Student: What is the target, and where does the binder sit?

Tutor: It is RelE, the toxin of a bacterial addiction module. The site combines a largely hydrophobic stretch of loop and helix with neighboring strands. Every structure and outcome here comes from prediction rather than measurement.

Student: The target sequence is: MNENRKKLEVVFYCTEVGTEPVRDWLQELSKIDKKTIGEDIKTVQYGWPIGMPLIDSLSHGLWEVRSKLSDGRIARILFFMEQNMMILVHAFFKKTQKTPKMELHLARKRKRQFELN

The starting minibinder, 80 residues long, is: MFIESLLNDDDDDDVSKFPEVILQIENEEEFDLAYKAFRAAYRRAKRAGKLTPEKEREFFSLGEAFFRAYRKLEEEKAAQ

Co-folded model of the target and the binder:
């Protein structure tokens, strides 16, 4: 990590009451699964442009990184980019192929709240 | 030129179209269409075991170009 220049800095979205939903969500996972997600996020941060092929566009400035976890579940981490920041706004497990409307709504709300501040 | 006509190539493994496609992007809808095609090409190549170091370099360069196009669109929205 010392020799590689970061392209993006990871920032955890913080709610008005001071909680960080994605950080809290990650802390509930096993050590192995946290490492897997962390490595995928680092690939986006450092491995430009290979990081771009790993993320999906959800339109309206939202992006998604997917990580396959040890038990076969797919973790989906939603973020947006501001300047050189990768702001992580929401995380959940895949249950369907489409991102549920509720998950998108929450992520969009958090993005708007961040941009107003 | 219509982004869709540039993407109507049946050879999904040929990423040589993407530099021109990226230059033609003028709005978010065109970006989303082009980027989905780019992501699909990457996933297909990975699934097929075709990501040689040279092919990965091609995807790296295109990813950077897509990000620059994304940043340009975001700057234009912020100026409104």

How do they meet?

Tutor: Binder helix 3 lies along the target from Pro53 to Trp63, while helix 4 covers target Trp48, Pro49, Ile50 and Met81. Each candidate is made from, and compared with, the best design so far, called the parent.

Student: What happens with Y35R in helix 3 and E64D in helix 4?

Tutor: The pair is computed to be unfavorable. Binder Tyr35 hydrogen-bonds to the backbone of target Met52 and Ile55 and rests against Met52, Ser57 and Trp63. Binder Glu64 leans on target Pro49. The candidate has no reliable placement. Arginine may suit the ring's niche poorly, and aspartate may be too short, but their effects cannot be separated.

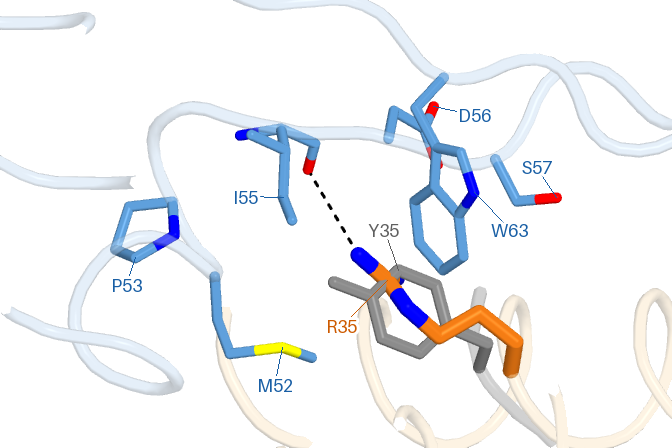
Y35R is shown with the old side chain gray, the new one orange, and target Met52, Ile55 and Trp63 blue. Here and below, any dashes link polar atoms that lie close in one sampled model; the text goes by what most predictions agree on, which may be fewer bonds.

Student: And R39K with Y70K?

Tutor: This candidate is also computed to be unfavorable. Binder Arg39, in helix 3, forms a salt bridge with target Asp56 and hydrogen-bonds to the backbone of Pro53 and Ile55. Binder Tyr70, in helix 4, covers target Gly61, Trp63 and Met81. Lysine keeps arginine's charge without its branched hydrogen-bonding group, but the new pose is uncertain and either edit could be responsible.

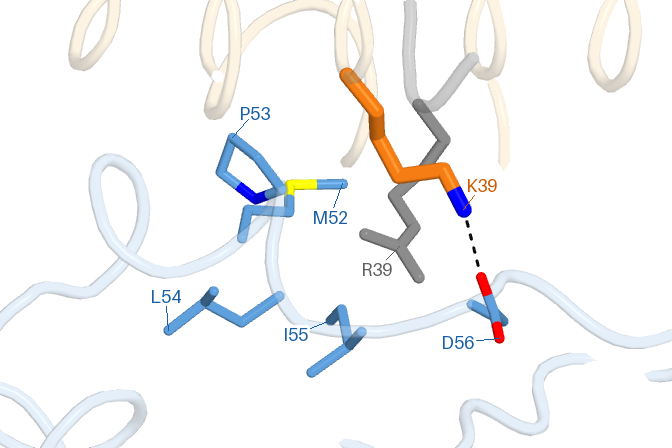
R39K appears beside target Pro53, Ile55 and Asp56.

Student: What about E64L alone?

Tutor: It is computed to be unfavorable. Leucine might seem a good partner for target Pro49, yet no dependable complex emerges. Perhaps this position needs a polar tip facing water; the parent's contact alone does not explain it.

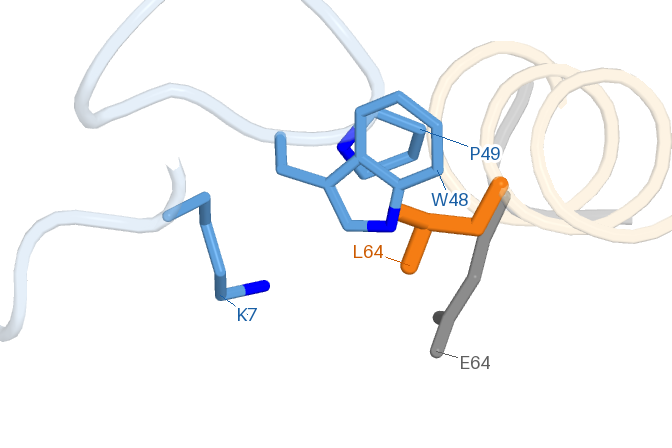
E64L is overlaid on the parent's pose near target Trp48 and Pro49.

Student: How does R39Y fare?

Tutor: Tyrosine there is computed to be unfavorable, and the binder's placement is unresolved. A neutral ring cannot reproduce the salt bridge to target Asp56, which plausibly explains the loss.

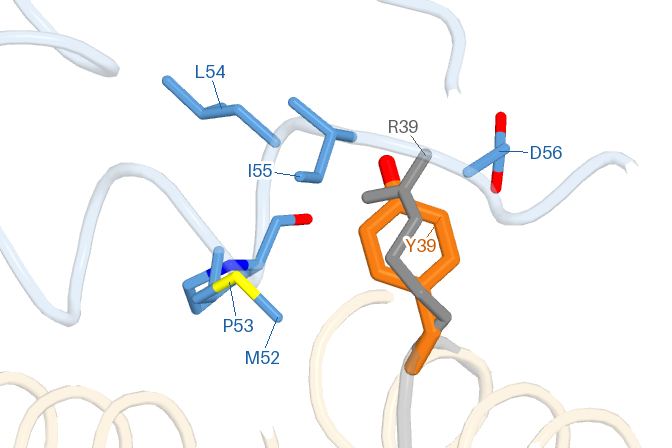
R39Y is overlaid on the parent's pose near target Pro53 and Asp56.

Student: And F38I, in helix 3?

Tutor: That edit is computed to be unfavorable. Binder Phe38 lies against target Pro53, whereas the isoleucine candidate has no trustworthy pose. Aromatic faces pair well with proline rings, so shape probably matters as well as hydrophobicity.

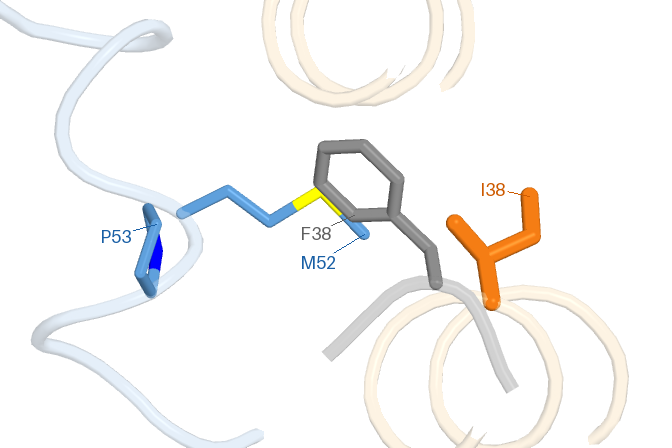
F38I is shown with target Met52 and Pro53.

Student: What does E28V do?

Tutor: It is computed to be unfavorable. Binder Glu28, early in helix 3, hydrogen-bonds to the backbone of target His60. Valine's short, nonpolar side chain cannot do so, which may be why the candidate is not placed reliably.

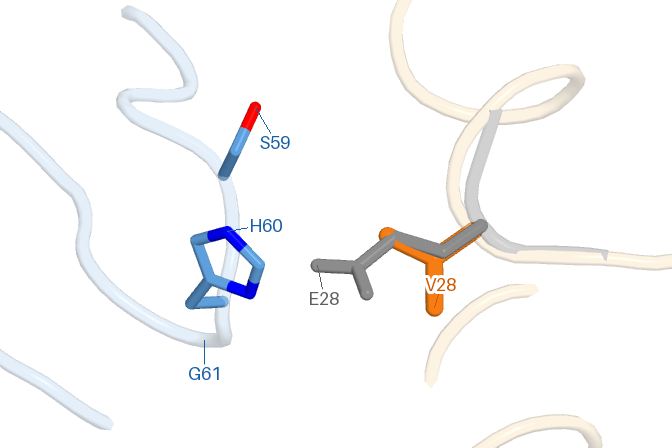
E28V is overlaid on the parent's pose beside target Ser59, His60 and Gly61.

Student: How about Y35H?

Tutor: Histidine is computed to be unfavorable here, with no clear docking arrangement. Although aromatic and polar, it is shorter than tyrosine and probably cannot both reach the target backbone and fill the space by target Met52 and Trp63.

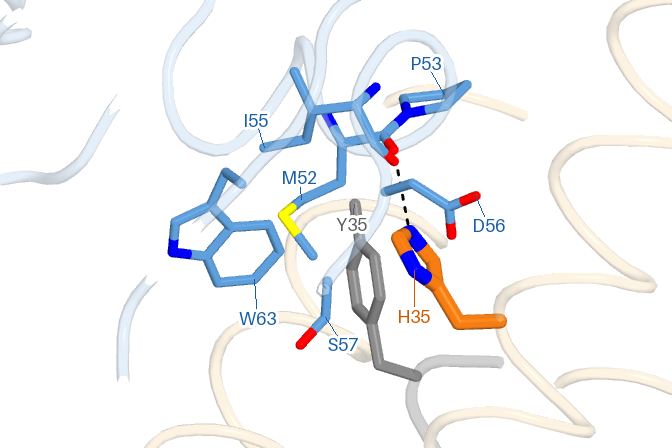
Y35H appears among target Met52, Ile55, Ser57 and Trp63.

Student: What comes of E28T with Y70G?

Tutor: Together they are computed to be unfavorable, and the new contacts are uncertain. Threonine may fall short of the backbone of target His60. Glycine removes the ring beside target Trp63 and may loosen helix 4. Neither edit is isolated.

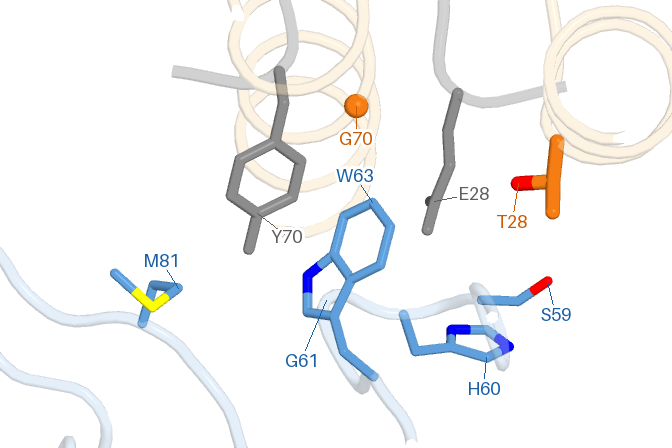
E28T and Y70G are shown with target His60, Gly61, Trp63 and Met81.

Student: And R39S with E64W?

Tutor: This combination is computed to be unfavorable and yields no convincing pose. Serine lacks the reach and charge that arginine offers target Asp56, while tryptophan may crowd target Pro49. Either could contribute.

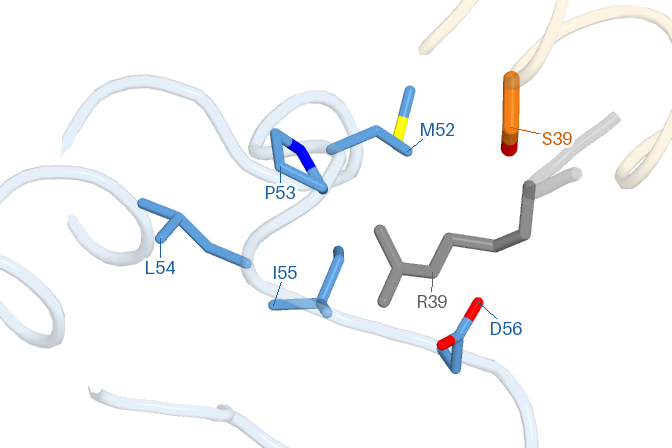
R39S is drawn near target Pro53, Ile55 and Asp56.

Student: What about Y35V with G63V?

Tutor: These edits are computed to be unfavorable, so the starting design remains the parent. Valine at 35 gives up tyrosine's ring and hydroxyl. Binder Gly63, in helix 4, only grazes target Pro49 and Met52, and a branched side chain might not fit there. Without a reliable pose, both explanations are tentative.

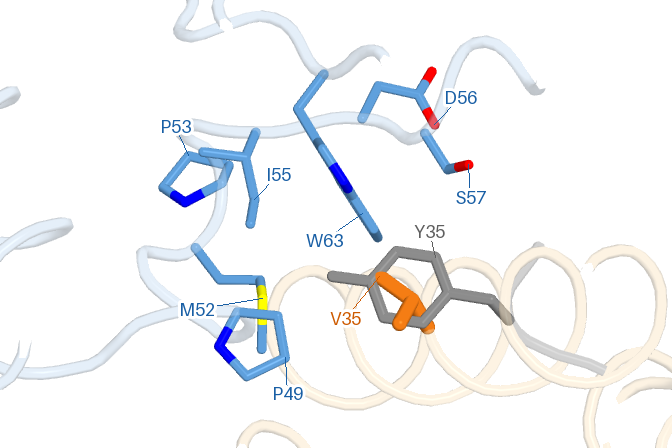
Y35V is shown with target Pro49, Met52, Ile55 and Trp63.

Student: How does Y70S fare?

Tutor: It is computed to be favorable and is carried forward. Serine only brushes target Gly61 and Trp63 and leaves Met81. Elsewhere, binder Glu74 now settles against target His60 and Gly61 and forms a salt bridge with Lys111. Binder Asp32 loses its hydrogen bond to target Ser57 and its packing against Ser59, and binder Arg39 its packing against target Ile55. Removing the bulky ring may let helix 4 seat differently, outweighing those losses.

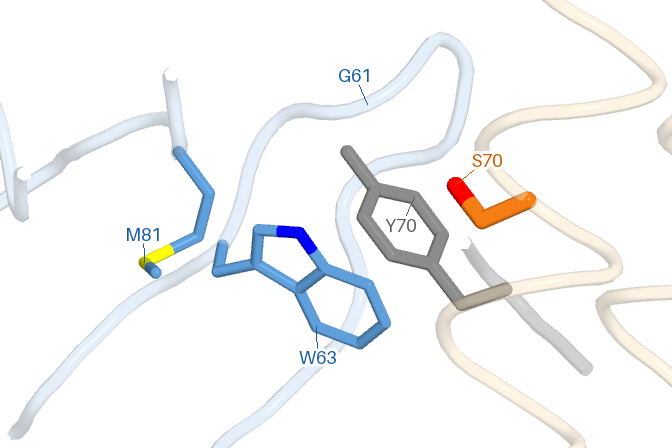
Y70S appears beside target Gly61, Trp63 and Met81.

Student: What happens with F60D and A78R, both in helix 4?

Tutor: The pair is computed to be favorable, and both join the parent. Binder Asp60 rests on target Ile50, as phenylalanine does. Binder Ala78 has no steady contact, but Arg78 lies against target Glu115 and forms salt bridges with it and Glu82. Binder Tyr42 gains contact with target Leu54, and binder Ser70 with target Trp63, while binder Arg39 loses its hydrogen bond to target Ile55. Reaching the acidic patch is a plausible benefit, though neither edit can take sole credit.

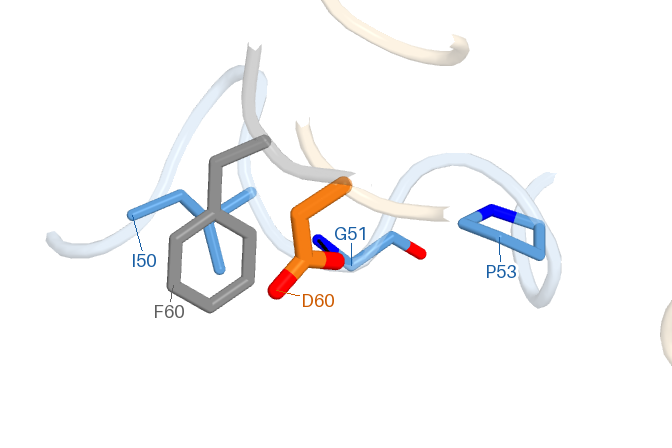
F60D is shown with target Ile50, Gly51 and Pro53.

Student: And R78H?

Tutor: That change is computed to be unfavorable, so Arg78 stays. Histidine hydrogen-bonds to target Glu115, but the salt bridges to Glu82 and Glu115 disappear. A new hydrogen bond from binder Glu74 to the backbone of target Gly61 apparently does not compensate. This suggests that a long, positive side chain suits the patch.

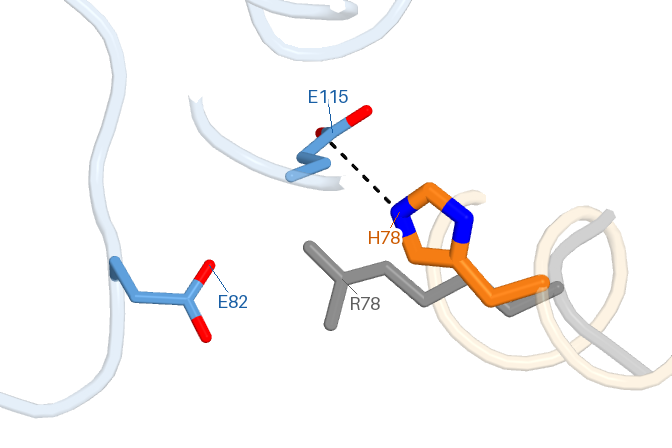
R78H is drawn beside target Glu82 and Glu115.

Student: What about Y35F with S70Y?

Tutor: This candidate is computed to be strongly unfavorable and cannot be placed with confidence. Phenylalanine lacks the hydroxyl that bonds to the backbone of target Met52 and Ile55, while S70Y restores the bulk beside target Trp63. Since that reverses a favorable edit, the hydroxyl alone cannot be blamed.

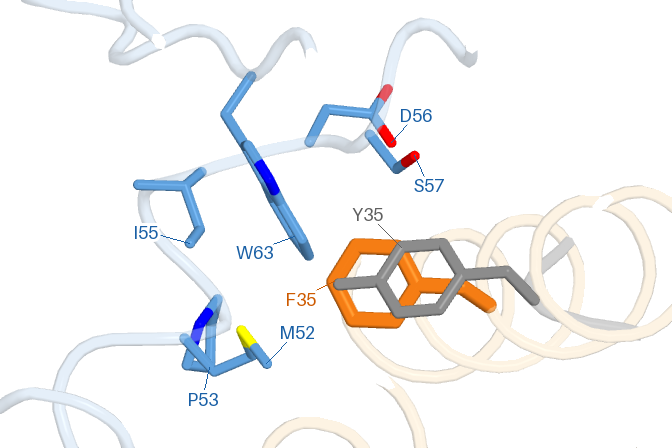
Y35F appears among target Met52, Ile55 and Trp63.

Student: How do R39Y and E74R fare together?

Tutor: They are computed to be unfavorable by a wide margin, with no dependable pose. R39Y removes the charge paired with target Asp56. E74R could relieve repulsion from target Glu115, but replaces the acidic partner of target Lys111 with a like charge. Both lost salt bridges may matter.

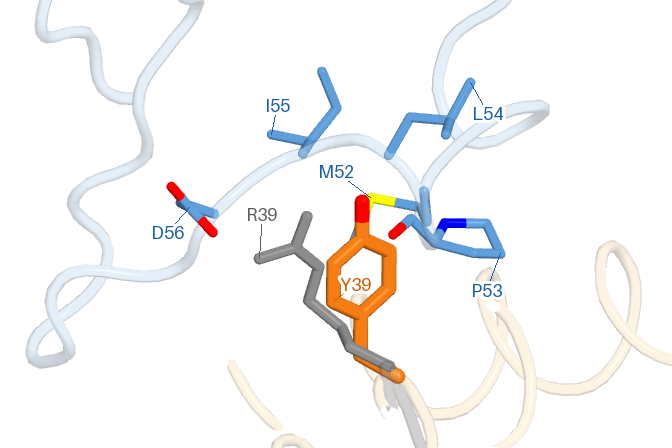
R39Y is overlaid on the parent's pose beside target Pro53, Leu54 and Asp56.

Student: And R39E alone?

Tutor: Reversing that charge is computed to be strongly unfavorable. Binder Arg39 pairs with target Asp56 and donates a hydrogen bond to the backbone of Pro53. The new pose is uncertain, but glutamate cannot donate that bond and probably repels the aspartate.

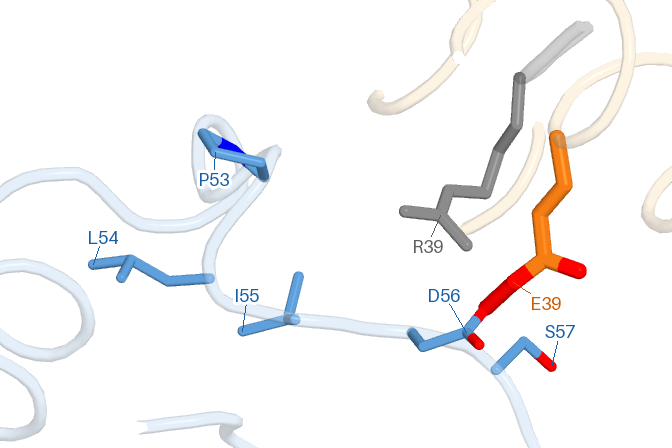
R39E is shown with target Pro53, Asp56 and Ser57.

Student: What comes of F38Y with K77R?

Tutor: The pair is computed to be strongly favorable, and both are kept. Binder Tyr38 preserves the ring against target Pro53. In helix 4, Lys77 hydrogen-bonds to target His60, whereas Arg77 forms a salt bridge with target Glu115. Binder Arg77 and Arg78 both now lie near target Lys111, a possible electrostatic cost. The new pairing may help, but the contacts do not fully explain so large a gain or show which edit supplies it.

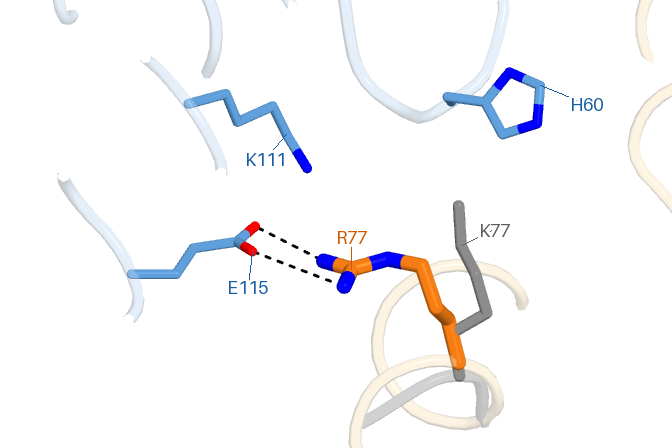
K77R appears with target His60, Lys111 and Glu115.

Student: Which design is best overall?

Tutor: The one carrying F38Y, F60D, Y70S, K77R and A78R. It is computed to be far more favorable than the start, with a confidently predicted interface in which binder Asp60 also hydrogen-bonds to the backbone of target Gly51. Its sequence is: MFIESLLNDDDDDDVSKFPEVILQIENEEEFDLAYKAYRAAYRRAKRAGKLTPEKEREFDSLGEAFFRASRKLEEERRAQ

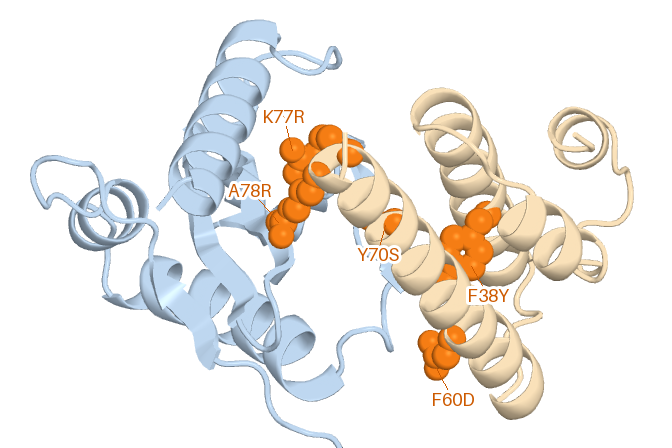
The final complex shows the target in pale blue and the binder in pale orange, with side chains that differ from the start as orange spheres.

Student: So what does this target want from a binder?

Tutor: On helix 3, the predictions favor tyrosine at 35, joining backbone hydrogen bonds with packing against target Met52 and Trp63. They also favor arginine at 39 for target Asp56, an aromatic ring at 38 over target Pro53, and glutamate at 28 for the backbone of target His60. Binder Phe31, Tyr42 and Phe67 supply further packing, though no edit tests them.

On helix 4, they favor glutamate at 64 by target Pro49 and a small serine at 70, and they accommodate aspartate at 60. Beyond these come matched charges: binder Glu74 for target Lys111, and arginines at 77 and 78 for the patch formed by target Glu82 and Glu115.

They argue against replacing binder Tyr35 or Arg39, especially with an acid at 39, and against valine at 28, isoleucine at 38, leucine at 64, tyrosine at 70 or histidine at 78.